Client: The target is large ribosomal subunit protein bL12: MADLTKLVDELSALTVLEAAELSKLLEEKWGVSAAAPVAVAAAPAAGAAAAPAEEQTEFTVVLAKAGDKKINVIKEIRGITGLGLKEAKDLVEGAPKTVKEGVNKDEAEKIKKLLEDNGASVEVK

The starting antibody Fv is: VH: EVQLVQSGAEVKKPGSSVKVSCKASGGSFRTHRMSWVRQAPGQGLEWMGVILLLIGSINYAQKFQGRVTITADESTSTAYMELSSLRSEDTAVYYCARAKGLNRPLDSWGQGTLVTVSS VL: NFMLTQPHSVSESPGKTVTISCTRSSGSIGSDPVQWYQQRPGSAPTTVIYEGNKRPSGVPDRFSGSIDSSSNSASLTISGLKTEDEADYYCQSADDSLSILVFGGGTKLTVL

Co-folded model of the target and the binder:
Amino acid sequence: MADLTKLVDELSALTVLEAAELSKLLEEKWGVSAAAPVAVAAAPAAGAAAAPAEEQTEFTVVLAKAGDKKINVIKEIRGITGLGLKEAKDLVEGAPKTVKEGVNKDEAEKIKKLLEDNGASVEVK
Amino acid sequence: EVQLVQSGAEVKKPGSSVKVSCKASGGSFRTHRMSWVRQAPGQGLEWMGVILLLIGSINYAQKFQGRVTITADESTSTAYMELSSLRSEDTAVYYCARAKGLNRPLDSWGQGTLVTVSS
Amino acid sequence: NFMLTQPHSVSESPGKTVTISCTRSSGSIGSDPVQWYQQRPGSAPTTVIYEGNKRPSGVPDRFSGSIDSSSNSASLTISGLKTEDEADYYCQSADDSLSILVFGGGTKLTVL
């Protein structure tokens, strides 16, 4: 008799990408089309060692270079971070500096676009 | 919930220095805006300075510039305030307090550290 | 930088209403959000109003805050005074240009 408990444990260790690939492989082996998988509500935990990192959920935004429009970048940094004028000026002049941590991808890309539109160089990690 | 635990009371002689510690738990230490505020007996609150590790920012009140040094150790989640050239007027309770931003309230306070400077 | 001026003391009877003022010496009171703290003897301060008029969870709704740009001041109003409201009260704002905090001198509230 197959040990379903062990199979459950092994399946639970998969990343979202690995689970999707497994579903495709099972469809091919069984000759059927699986119903749409349950939308992944969870950020898959660790265990994605071999999978692409496309499922990262928390990002760090780094001001790499301030560019030529520092006053405009300072204004955007103050809006994004709530820093005081001296603090935001020190951040922009001291690049590379972290702007924000622990944001989702959409927010990180919005921040990146706002700063890049003002001539800054931004990394999202 | 952020909790701040400070080092114990100290008795100091004039001309010496004191270093008060403030260990934070809860939240991300790098994002805490950690201020130091003192209160002499029977007197009001007096802001001394702030550190924010996320951006490497340290600011001091002009009154304490040159005598106060604020530092932090991210690995232990501990902020420090050192006040040098102590005088009897520096006898006070010293608080650490955390805000989420410059224009946000100090929403977590340490229990306070009494520093007594006696000649 | 600017100063925040509070009356040294105020007093009022239980059940009545008291208002504590906080006047800013230069620049607009509305430029930088005002926080209010309550401090009982032997204890650290606690927030009772933030961002001019907001109440943290657990603070009774008899505490309210307001801003008056014509007098360049913030006010803390406590209605239905209770003896437990007897404490020191501090306003606080930030100097945005210097990125520093500014406290008012504090007000001793006596409930008689």

Consultant: Every structure and binding outcome here is computed, not measured.

Client: Numbering each chain sequentially, the first step is VL aspartate 96 to glutamate. Asp96 forms a salt bridge with target Arg78 and a backbone-to-backbone hydrogen bond with target Leu85. Is the variant expected to keep, gain or lose binding?

Consultant: It is likely to lose a great deal, and no reliable complex emerges. The charge is conserved, so the extra carbon may keep the salt bridge and backbone bond from fitting together.

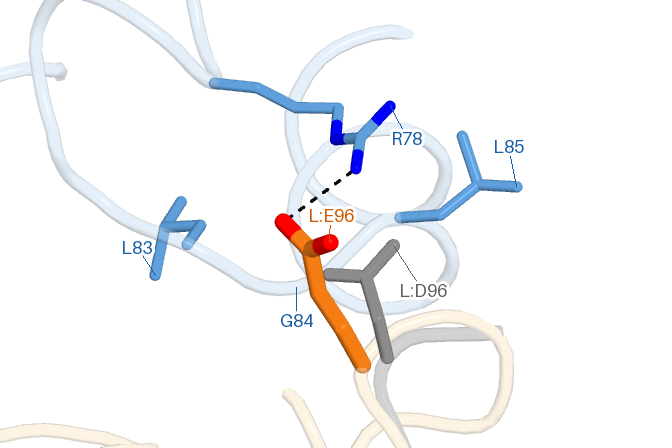
VL aspartate 96 to glutamate near target Arg78 and Leu85, with the old side chain gray, the new orange and target residues blue. Dashes in these pictures mark polar contacts in a single prediction; only those that persist from model to model count as bonds in the text.

Client: VH Ile55 rests against target Leu83 and Leu91, and its backbone bonds to Lys97. Is isoleucine 55 to glutamine tolerated?

Consultant: Yes, and predicted affinity even improves, making this the working design. Gln55 still touches both leucines but loses the Lys97 bond. VH Asn59 loses its hydrogen bond to target Lys86, while VL Asp96 gains one to the target's Leu85 backbone. Glutamine may preserve packing while its polar tip suits a partly exposed site.

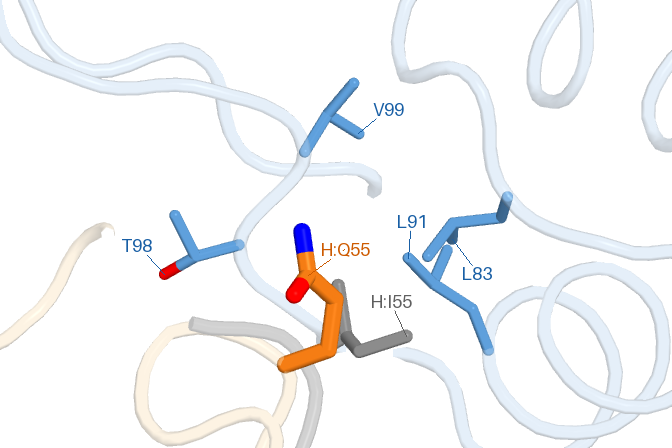
VH isoleucine 55 to glutamine near target Leu83 and Leu91, with the old binder laid onto the new pose.

Client: Next come VH arginine 33 to tyrosine, leucine 54 to methionine and leucine 102 to methionine, with VL serine 97 to arginine. Arg33 forms a salt bridge with target Glu87, and Leu54 contacts target Thr98, Lys100 and Glu101. Leu102 grazes target Gly82, Gly84 and Glu87, and Ser97 grazes target Leu85 and Lys86. Is this bad news?

Consultant: Yes, very bad for predicted binding, with no dependable placement. Losing the salt bridge is a plausible cause, but the mutations cannot be separated.

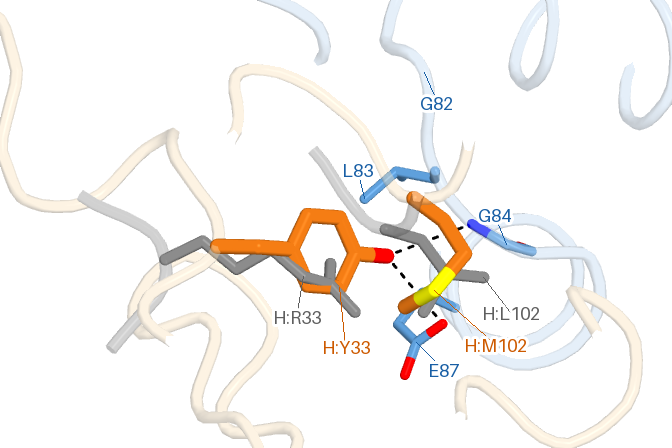
VH arginine 33 to tyrosine and leucine 102 to methionine near target Gly82, Gly84 and Glu87.

Client: VL Ser99 hydrogen-bonds to the backbone of target Lys86 and Glu87 and lies against Glu87. Is serine 99 to lysine a gain-of-affinity mutation?

Consultant: No, it sharply reduces predicted affinity and leaves the pose uncertain. Despite the nearby acid, lysine is probably too long to replace a small hydroxyl tucked against the backbone.

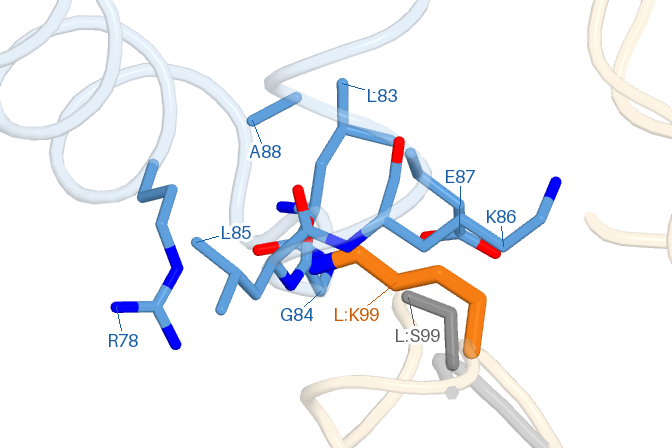
VL serine 99 to lysine, overlaid on the earlier pose near target Lys86 and Glu87.

Client: Does VL aspartate 96 to phenylalanine, at the contact with target Arg78 and Leu85, give better affinity than the working design has?

Consultant: No, far poorer predicted affinity, without a convincing complex. The ring adds bulk and cannot form a salt bridge. Since glutamate also fares badly, the site seems to need shortness as well as charge.

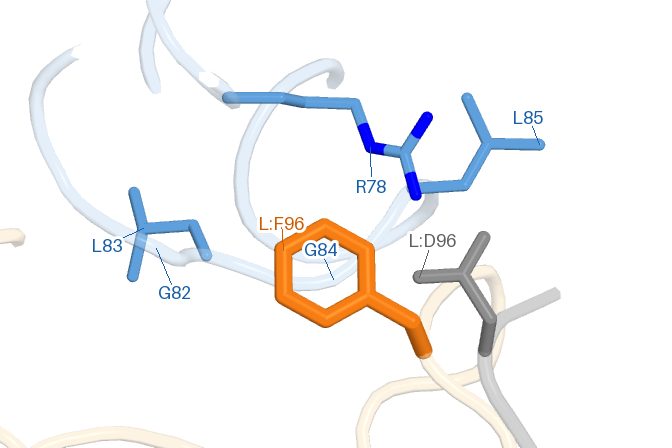
VL aspartate 96 to phenylalanine, overlaid on the earlier pose near target Arg78 and Leu85.

Client: Consider VH aspartate 107 to alanine with VL serine 28 to aspartate, aspartate 32 to tyrosine and alanine 94 to valine. None of the old residues steadily touches the target. Should this keep, gain or lose binding?

Consultant: It is likely to lose heavily, and no trustworthy pose results. The contacts do not explain why; altered loop shapes are one possibility.

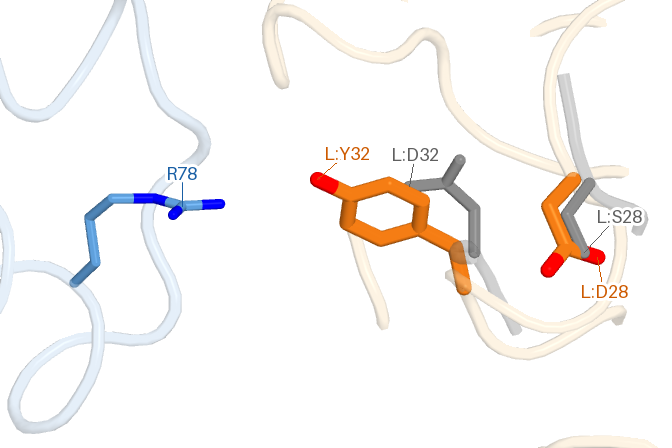
VL aspartate 32 to tyrosine and serine 28 to aspartate, overlaid on the earlier pose with target Arg78.

Client: This step combines VH threonine 31 to asparagine and glutamine 55 to isoleucine with VL aspartate 32 to asparagine and aspartate 96 to glutamate. Thr31 brushes target Glu101, Gln55 meets target Leu83 and Leu91, Asp32 has no steady partner, and Asp96 holds target Arg78 and Leu85. Is the set tolerated?

Consultant: No, much of the predicted affinity is lost, and the contacts are unresolved. Glu96 is damaging alone in the starting design, so it may suffice here.

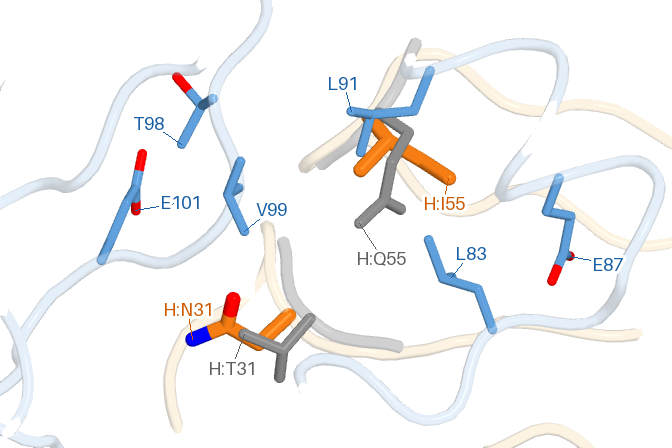
VH glutamine 55 to isoleucine and threonine 31 to asparagine near target Leu83, Leu91 and Glu101.

Client: Is VH arginine 33 to asparagine, at the salt bridge with target Glu87, bad news for binding?

Consultant: Yes, predicted binding falls steeply, with no settled pose. Asparagine is short and neutral, which suggests that arginine's reach and charge matter.

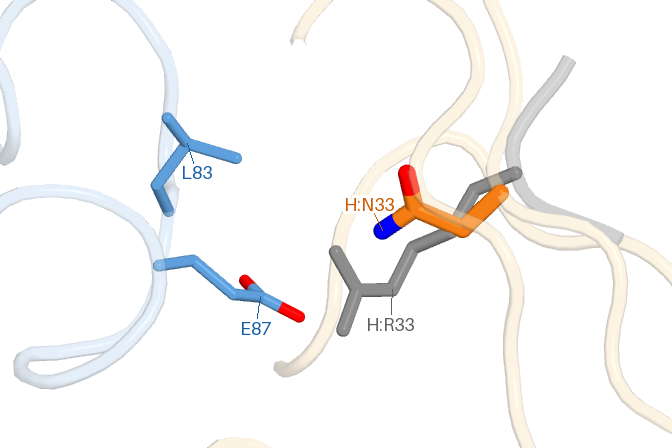
VH arginine 33 to asparagine, overlaid on the earlier pose near target Leu83 and Glu87.

Client: VH Leu54 lies against target Thr98, Lys100 and Glu101. Does leucine 54 to valine gain affinity?

Consultant: Yes, predicted affinity improves, and Val54 joins the working design. It leaves Thr98 but keeps the other partners. New hydrogen bonds link VH Gln55 to the target's Val99 backbone, the VH Gly56 backbone to target Lys97, and VL Ser99 to the target's Leu85 backbone, while VL Asp96 loses its added bond. The smaller side chain may let the loop settle against the target's strand.

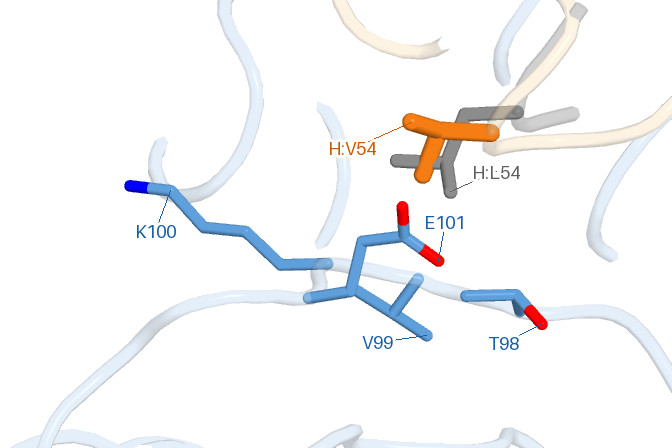
VH leucine 54 to valine near target Thr98, Lys100 and Glu101.

Client: Next are VH glutamine 55 to isoleucine, isoleucine 58 to threonine and leucine 106 to phenylalanine, with VL glycine 30 to arginine. Only Gln55 has steady contacts, with target Leu83, Leu91 and Val99. Does this beat the working design's affinity?

Consultant: No, computed affinity is far poorer, and the binder has no clear placement. Isoleucine's side chain cannot hydrogen-bond to Val99, though the other mutations may also contribute.

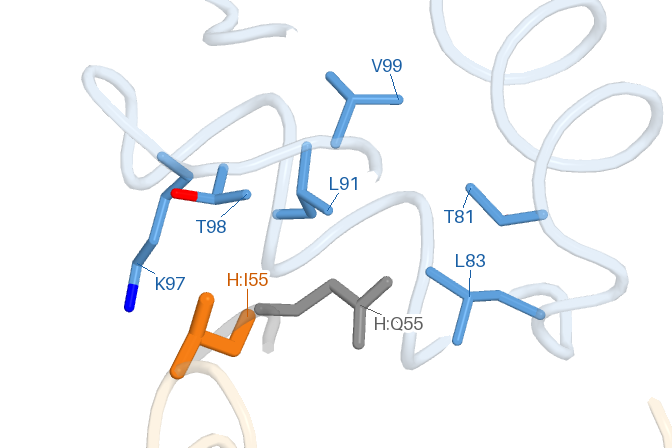
VH glutamine 55 to isoleucine, overlaid on the earlier pose near target Leu83, Leu91 and Val99.

Client: Take VH leucine 52 to phenylalanine, glutamine 55 to glycine and leucine 102 to tyrosine, with VL aspartate 96 to glutamate. Both leucines skim the target around Glu87, Gln55 meets target Leu83, Leu91 and Val99, and Asp96 holds target Arg78 and Leu85. Is binding kept, gained or lost?

Consultant: A large loss is likely, with no credible complex. Glu96 is again a suspect, and glycine removes the side chain that packs at VH 55, but neither effect is isolated.

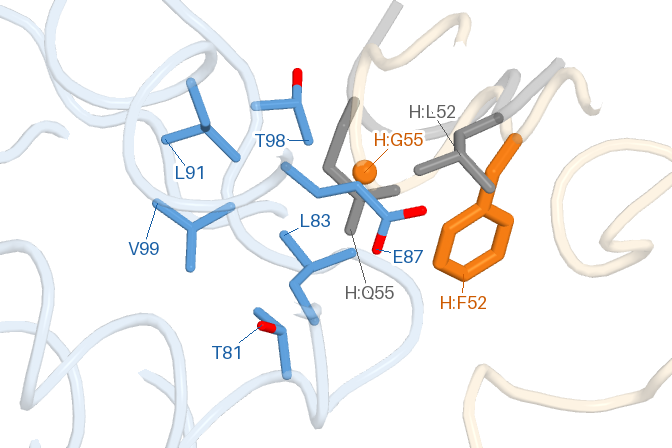
VH glutamine 55 to glycine and leucine 52 to phenylalanine, overlaid on the earlier pose near target Leu83, Glu87 and Leu91.

Client: Now come VH arginine 30 to histidine and valine 54 to threonine, with VL serine 97 to tyrosine and serine 99 to methionine. Arg30 forms a salt bridge with target Glu101, and Val54 touches target Lys100 and Glu101. Ser97 pairs backbones with target Lys86, and Ser99 bonds to the target backbone from Leu85 to Glu87. Are these tolerated?

Consultant: No, modelled affinity drops greatly, and the pose is unreliable. A weakened salt bridge or crowding where the serines sit could each contribute.

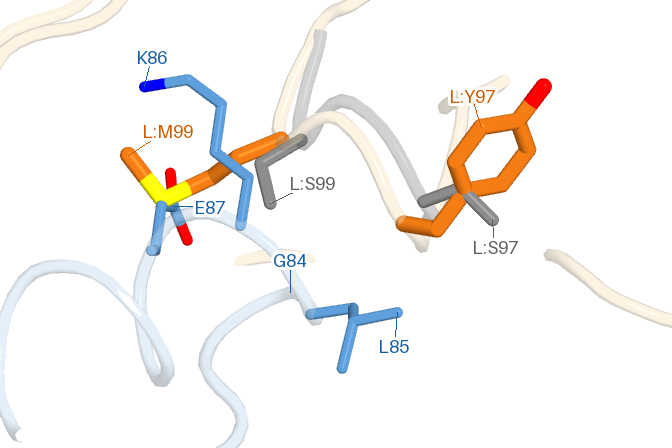
VL serine 99 to methionine and serine 97 to tyrosine, overlaid on the earlier pose near target Leu85, Lys86 and Glu87.

Client: Consider VH threonine 31 to serine, serine 57 to tyrosine and arginine 104 to lysine, with VL serine 31 to lysine. None of the old residues has a steady target contact. Is this bad news?

Consultant: No, it is good news for predicted binding, and all four enter the working design. Tyr57 hydrogen-bonds to target Lys86 and Asp90 and rests against Glu87 and Asp90, while VL Asp96 regains its added bond. The other new residues make no steady contact, so tyrosine's reach is the likeliest explanation, although it is not tested alone.

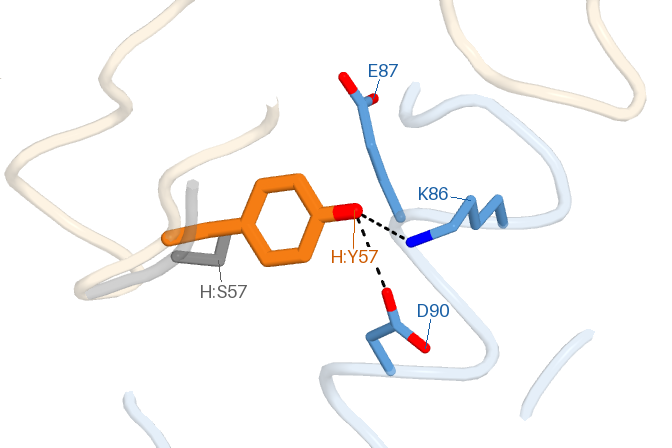
VH serine 57 to tyrosine near target Lys86, Glu87 and Asp90.

Client: VH Val54 touches target Lys100 and Glu101. Is valine 54 to leucine a gain-of-affinity mutation?

Consultant: No, it reduces predicted affinity, so valine stays. Leucine keeps those contacts and recovers target Thr98, yet touching more does not help. Its bulk may hinder the loop's fit.

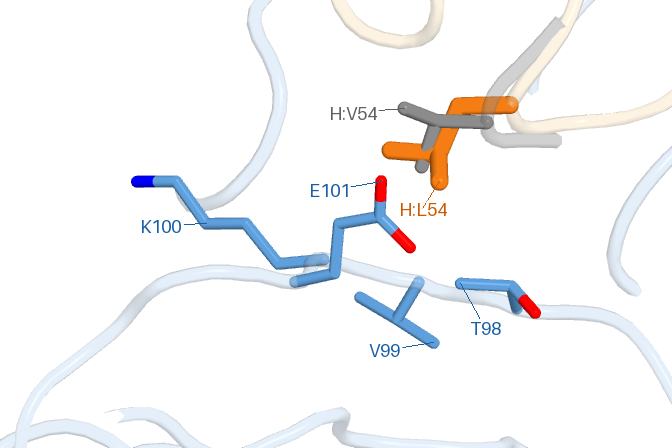
VH valine 54 to leucine near target Thr98, Lys100 and Glu101.

Client: Which design is best overall?

Consultant: The one carrying VH Ser31, Val54, Gln55, Tyr57 and Lys104 with VL Lys31, predicted to bind far better than the start: VH: EVQLVQSGAEVKKPGSSVKVSCKASGGSFRSHRMSWVRQAPGQGLEWMGVILLVQGYINYAQKFQGRVTITADESTSTAYMELSSLRSEDTAVYYCARAKGLNKPLDSWGQGTLVTVSS VL: NFMLTQPHSVSESPGKTVTISCTRSSGSIGKDPVQWYQQRPGSAPTTVIYEGNKRPSGVPDRFSGSIDSSSNSASLTISGLKTEDEADYYCQSADDSLSILVFGGGTKLTVL

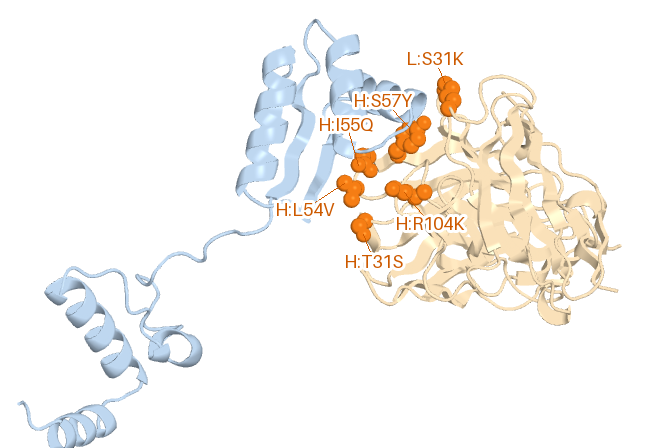
The final complex, with the target pale blue, the binder pale orange and side chains differing from the start as orange spheres.

Client: What does this target want from a binder?

Consultant: The predictions favor well-placed charges: a short acid at VL 96 for target Arg78, and arginine at VH 33 for target Glu87. VH Arg30 pairs with target Glu101, though its importance is not isolated. Along the target's strand, they favor compact valine at VH 54 and glutamine at VH 55, which touches target Leu91 and bonds to the Val99 backbone, while the VH Gly56 backbone meets target Lys97. Against the helix, they favor small, hydrogen-bonding serine at VL 99 and probably tyrosine at VH 57. They disfavor enlarging VL 96 or VL 99, removing the charge at VH 33, and restoring leucine at VH 54.